# Nanobody mutations against an actinomycete heme-degrading domain protein

A phenylalanine in a loop just beyond a helix is the landmark of this site on a heme-degrading domain-containing protein from Actinomycetes. The helix and a loop near the N-terminus complete the surface. All structures and binding effects here were computed, not measured.

Target: MARPEPTYTIEQLESEPVFDVPAFARDDATRLGEIAVAVIREWDRNLAVDIHIGDELAYRAQLGTTGQRNADVIQGKRLVAKKFGHSSLLARLKKDADPSIADGLDDSYKFWGGCIPIFVNGDLVATITTSGEPDVVDHEAAAEAVRRYLGEVAQRHDFVGASAGHPLAKR

Starting nanobody: QVQLQESGGGLVQAGGSLRLSCAASGNINSVMPMGWYRQAPGKEREFVAGIIFEFTFYADSVKGRFTISRDNAKNTVYLQMNSLKPEDTAVYYCAALRLGTLERYWGQGTQVTVSS

The predicted pose of the binder on its target:
Amino acid sequence: MARPEPTYTIEQLESEPVFDVPAFARDDATRLGEIAVAVIREWDRNLAVDIHIGDELAYRAQLGTTGQRNADVIQGKRLVAKKFGHSSLLARLKKDADPSIADGLDDSYKFWGGCIPIFVNGDLVATITTSGEPDVVDHEAAAEAVRRYLGEVAQRHDFVGASAGHPLAKR
Amino acid sequence: QVQLQESGGGLVQAGGSLRLSCAASGNINSVMPMGWYRQAPGKEREFVAGIIFEFTFYADSVKGRFTISRDNAKNTVYLQMNSLKPEDTAVYYCAALRLGTLERYWGQGTQVTVSS
């Protein structure tokens, strides 16, 4: 059964949770990557996912029909998300509305959804990036992994208390 | 820098229902995890229910009786409490967490008293 392709507006993307956490090291990247793989498999998508800390690759999975070719696309999406400080999909929608935001940028900047920046106490330090489907599908998978991961952060700090079953099962 | 205001507490007979509200105001730059804790006389404060985005969490003692929900446009969280028992008697506190700094914010509390 195919999951429907999402639609997005600028307002919807601006209201998505900001990925801002107290720390993000290699073990955190591994956990986020595991969550992303679970999402990709649950939704039966052909997606690659990379997580970078700075410029260092900290996690990679290439599921379904994806492979090394997706790595170049991922770097271009990362350039956009790092440049604008928000998701590459939001940047694409803004560029659709005002192409001048891309003035002075060369073709290495890929204005396609799928990259979400990761902040540590307000500083952009990492990215999660997906590639392999239409860009709104790439973004949707990354955004779901982000939401599930942030739920786990809240639980690790005892905010939402004892486990109430699988924290992400409500979907 | 975030203020939380609870309302909706009171006295209710066992088996009855109450709905608590918690309005958040101040420097809210993104949707924060929010939830409810309670403290009965002579006991430690304990988790009741929480919400982060669309995910909800419940203490075992309230599952199936309490429902947490959120209205993001009003920055308000609700706790619908059904099938209330005398052991639900407590001061109920709203809480919020700023994930980037781990700052926790607490309301002043609202009393819920369930008579037998």

Numbering runs sequentially along each chain, without an antibody scheme. Mutations always refer to the binder, and each mutant was compared with its parent sequence, the best design so far.

## 1. V31A+M32W+F55Y+L97A

The binder's Val31 and Met32 had no steady contacts, while Phe55 lay against target Arg148 and Leu97 against target Ala154 and Phe159. The predicted loss was large. No reliable pose emerged, leaving the cause unresolved.

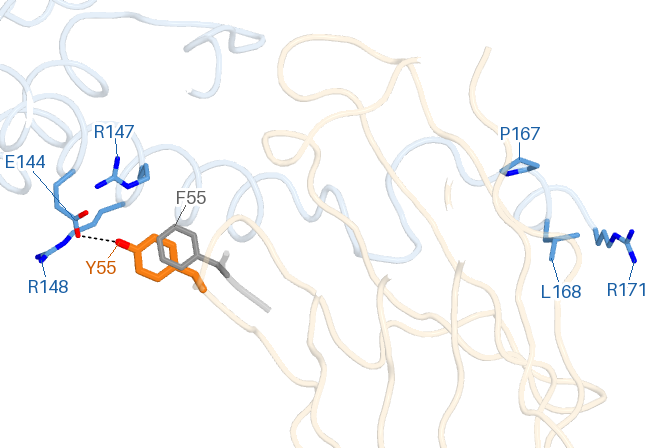
F55Y near target Arg147 and Arg148, with the old side chain gray, the new one orange and target residues blue. Throughout, dashed lines are the polar contacts of just the one model drawn; a bond that most other predictions lack is treated as absent in the text.

## 2. F57Y+G100L+R104K

Phe57 touched target Gln155 and Val160, Gly100 shared a backbone hydrogen bond with target Asp20, and Arg104 bonded to the backbone of target His157. The mutant ranked lower. Tyr57 kept the same partners, Leu100 met target Asp20 and Asn121, and Lys104 rested on target Phe159. Losing the hydrogen bonds may have outweighed the new packing.

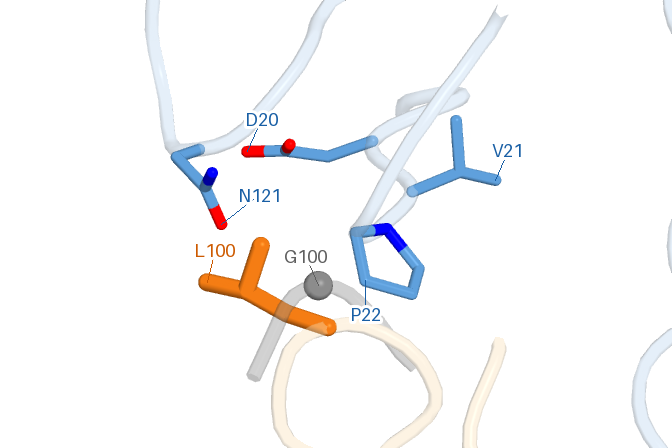
G100L beside target Asp20 and Asn121.

## 3. F55K

This mutation replaced the ring lying on target Arg148. Predicted affinity decreased. Lys55 only grazed target Gln155, and the pose moved, bringing binder Phe53 onto target Gly151 and taking binder Pro33 off target Ala154. A positive charge probably sat poorly near the target's arginines.

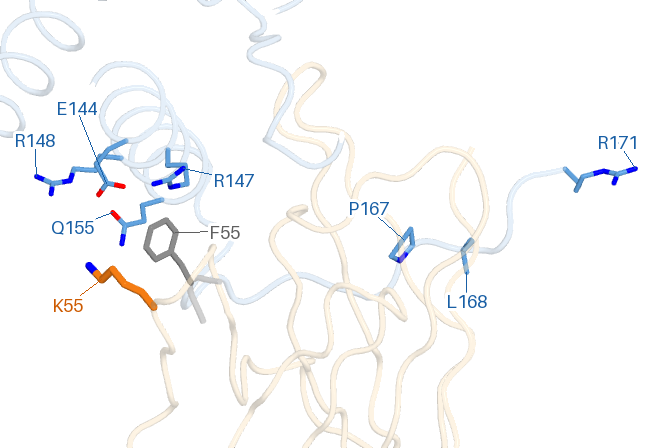
F55K near target Arg147, Arg148 and Gln155.

## 4. L99Y

Leu99, in CDR3, nestled against Leu150, Val153 and Ala154 of the target helix. The predicted effect was strongly negative. The complex could not be modelled confidently, perhaps because this hydrophobic patch had no room for a long ring with a polar tip.

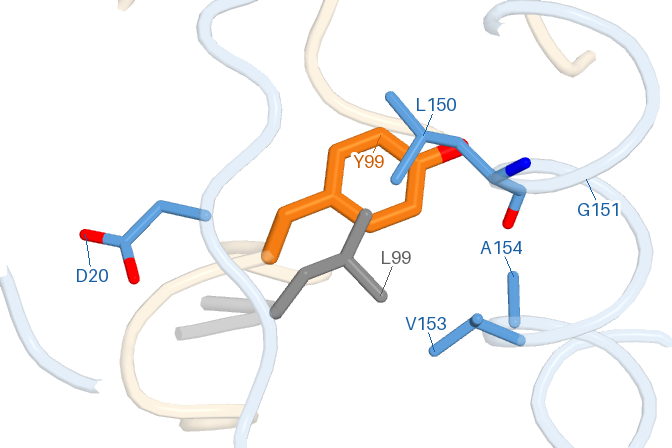
L99Y beside target Leu150, Val153 and Ala154.

## 5. E54G+F55L+G100L+R104K

Glu54 formed a salt bridge with target Arg147, though it also approached the like-charged target Glu144. Phe55 covered target Arg148, while Gly100 and Arg104 bonded to the target backbone at Asp20 and His157. The mutant ranked far lower. Without a dependable pose, no single mutation could be blamed.

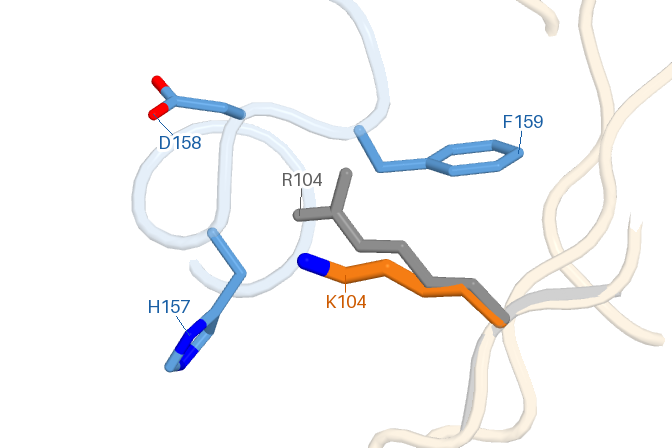
R104K overlaid on the parent's pose, near target His157, Asp158 and Phe159.

## 6. F55P+T56S+L97V+L99I

Thr56 had no regular partner. Phe55 touched target Arg148, and the leucines covered target Leu150, Val153, Ala154 and Phe159 between them. A predicted loss followed. The binder shifted, Pro55 and Ser56 made no lasting contact, and Val97 and Ile99 reached only target Phe159. Beta-branched side chains may have fitted the helix less well.

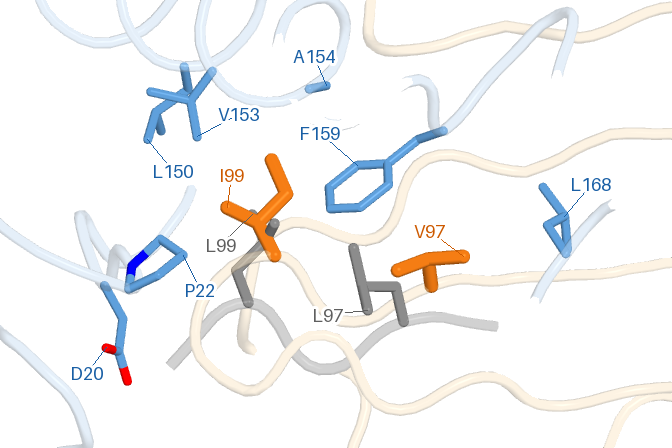
L99I and L97V near target Leu150, Ala154 and Phe159.

## 7. F53Y+F57P+G100P

Phe53 sat against target Pro17, Arg147 and Leu150, Phe57 against target Gln155 and Val160, and Gly100 bonded to target Asp20. Predicted affinity decreased sharply, and no credible pose was found. Proline restricts the backbone and lacks an amide hydrogen, so either loop could have been disturbed.

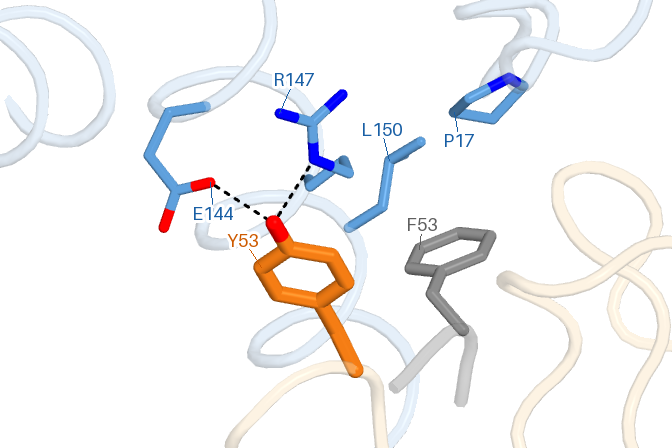
F53Y near target Pro17, Arg147 and Leu150.

## 8. V31S

Val31, in CDR1, had no consistent contact with the target. The predicted gain was large, and this mutant became the parent sequence. Ser31 hydrogen-bonded to the backbone of target Val18, although binder Leu97 lost touch with target Ala154. The small hydroxyl probably helped fasten CDR1 to the target's N-terminal loop, which valine's side chain could not do.

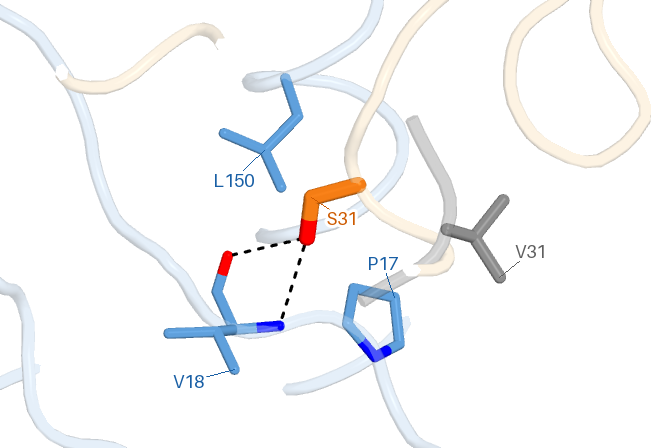
V31S beside target Pro17 and Val18, with the old binder overlaid on the new pose.

## 9. F55N

In the new parent, Phe55 contacted target Arg147, Arg148 and Leu168. The mutant ranked much lower. Asn55 found no steady partner, the pose changed, and binder Ile52 left target Leu150. In this sequence background, the small amide apparently offered nothing to replace the ring's packing.

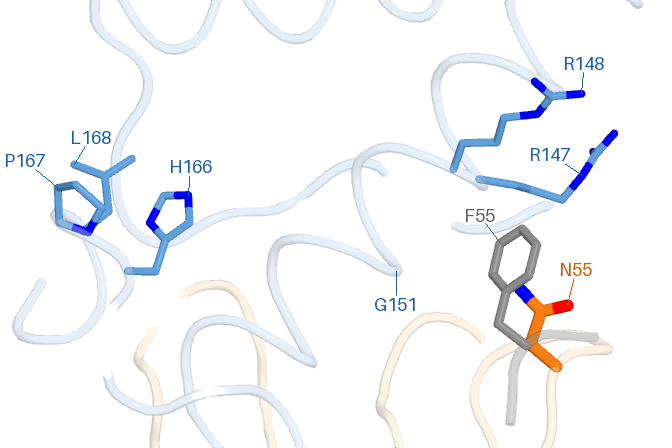
F55N near target Arg147, Arg148 and Leu168.

## 10. G50H+F53Y+F57Y+R104K

Gly50 brushed target Phe159, Phe53 touched target Pro17, Arg147 and Leu150, and Phe57 touched target Gln155 and Phe159. Arg104 bonded to target His157 and paired with target Asp158. A large predicted loss resulted. His50 made only glancing contacts, Tyr53 lost target Leu150, and Lys104 merely leaned on target Phe159. Tyr57's new bond to the backbone of target Gly151 seemingly could not compensate.

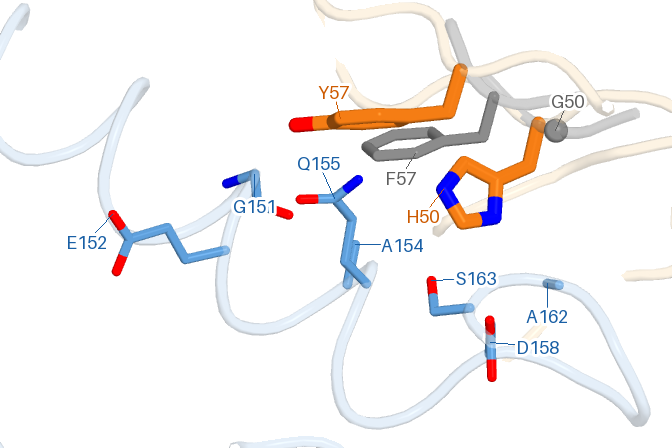
F57Y and G50H near target Gly151, Gln155 and Asp158.

## 11. P33V+F55N+Y58F+L102R

Pro33 touched target Ala154 and Phe159, Phe55 target Arg147, Arg148 and Leu168, and Leu102 target Pro22 and His157. Tyr58 had no stable contact. Predicted affinity increased, and these mutations were carried forward.

Val33 kept proline's partners, Phe58 stayed unengaged, and Arg102 formed a salt bridge with target Asp158. In a shifted pose, Asn55 bonded to the backbone of target Arg147 and touched target Gly151. Binder Ser31 gained bonds to target Val18 and Asp20, while binder Ser30 and Gly100 lost theirs to the target backbone. Since F55N alone had ranked much lower, its companions probably enabled a pose that suited asparagine.

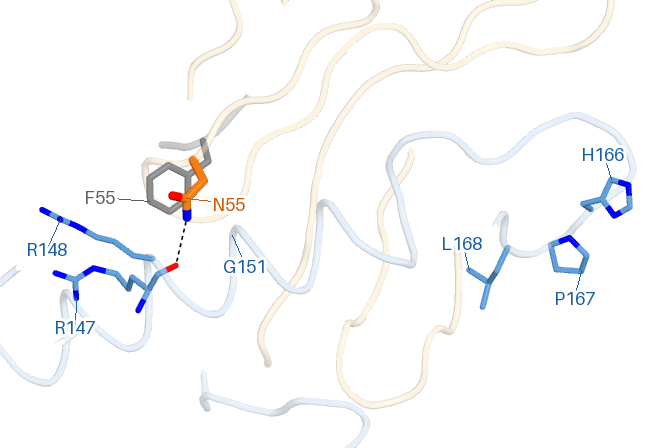
F55N near target Arg147 and Gly151.

## 12. F58Y+L97E+G100A

Phe58 had no steady partner, Leu97 lay against target Asp158 and Phe159, and Gly100 skimmed target Asp20, Val21 and Pro22. The predicted effect was positive, making this the parent sequence.

The restored Tyr58 remained unengaged. Glu97 hydrogen-bonded to target His157 while still touching Phe159, and Ala100 settled against target Asp20 and Val21. Binder Asn29 gained a backbone bond with target Val18, though Ser31 and Arg104 each gave up a bond. Glutamate may have suited a spot bordered by both a ring and a polar group, but no mutation was isolated.

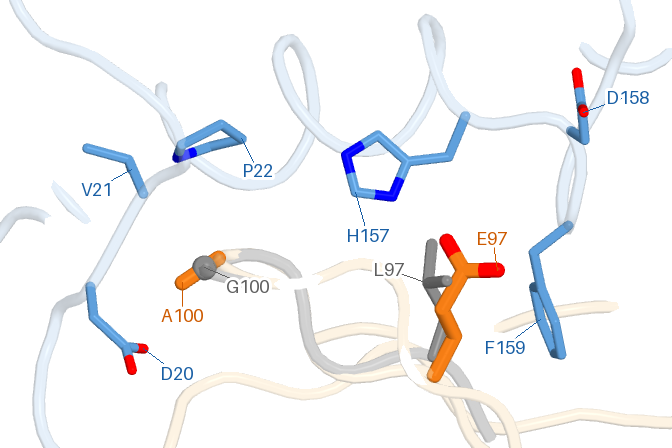
G100A and L97E near target Asp20, Val21, His157 and Phe159.

## 13. G50P+F53K+E97P

Gly50 lightly touched target Phe159, Phe53 lay among target Pro17, Phe19, Arg147 and Leu150, and Glu97 engaged target His157 and Phe159. The mutant ranked far lower and had no trustworthy pose. A charge in that largely hydrophobic patch, or either proline, could have been responsible.

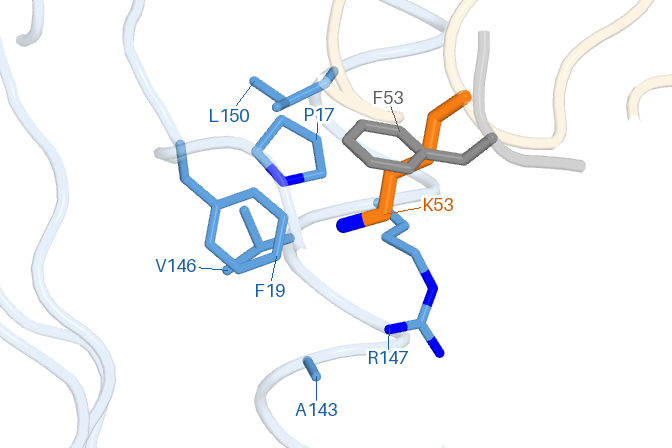
F53K overlaid on the parent's pose, near target Pro17, Phe19, Arg147 and Leu150.

## 14. S30T+E97P+L99N

Ser30 grazed target Pro17, Val18 and Asp20, and Glu97 bonded to target His157. Leu99 covered target Leu150, Val153 and Ala154 and also bonded to His157 through its backbone. The predicted loss was severe, with no convincing pose. Asparagine probably matched the hydrophobic patch badly, although Pro97 may also have distorted CDR3.

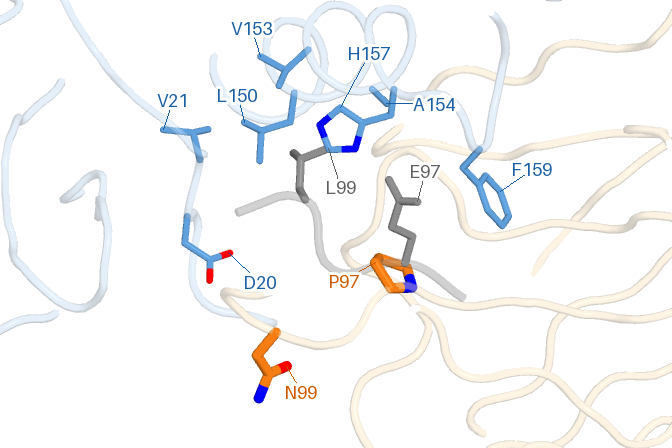
L99N and E97P overlaid on the parent's pose, near target Leu150, His157 and Phe159.

## 15. N55D

Asn55 bonded to the backbone of target Arg147 and rested on target Gly151. Predicted affinity decreased steeply. Asp55 kept only a slight contact with target Gly151, which binder Phe57 lost as the pose moved. Aspartate cannot normally donate a hydrogen bond to a backbone carbonyl, which likely mattered more than any attraction to nearby arginines.

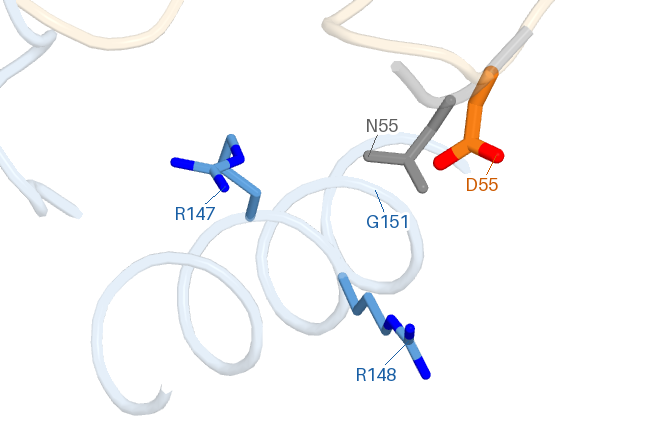
N55D near target Arg147, Arg148 and Gly151.

## The best design and what the predictions favored

Mutant 12 was best overall, ranking far higher than the start, with a confidently modelled interface. It carried V31S+P33V+F55N+L97E+G100A+L102R.

Its sequence: QVQLQESGGGLVQAGGSLRLSCAASGNINSSMVMGWYRQAPGKEREFVAGIIFENTFYADSVKGRFTISRDNAKNTVYLQMNSLKPEDTAVYYCAAERLATRERYWGQGTQVTVSS

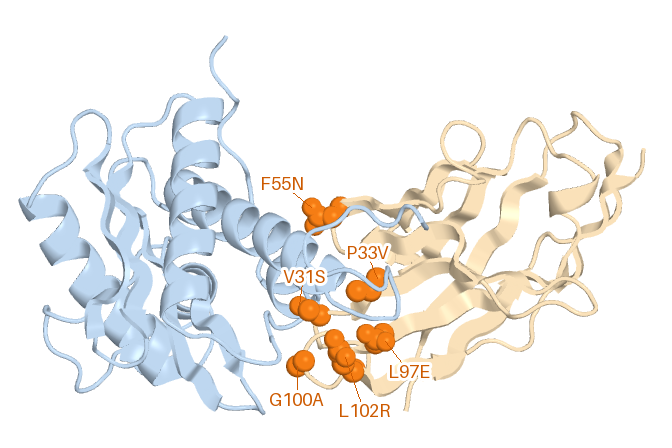
The whole final complex, with the target pale blue, the binder pale orange and side chains differing from the start as orange spheres.

The predictions favored surrounding target Phe159, here with binder Val33, Tyr37, Phe47, Ala95, Glu97 and Arg104. Along the target helix, they favored hydrophobic cover from binder Phe53, Phe57 and Leu99. Every mutant altering those positions ranked lower, although only L99Y was tested alone.

The target's backbone rewarded small polar groups. Binder Ser31, bonding to target Val18, gave the only isolated predicted gain. Binder position 55 favored phenylalanine in the early pose and a neutral hydrogen-bond donor, asparagine, in the later one. Val33, Glu97, Ala100 and Arg102 earned support only in combinations.

The predictions argued against lysine or aspartate at binder position 55 and tyrosine at 99. Less certainly, because they always accompanied other mutations, they also disfavored leucine at 100, lysine at 104 and new prolines in the binding loops.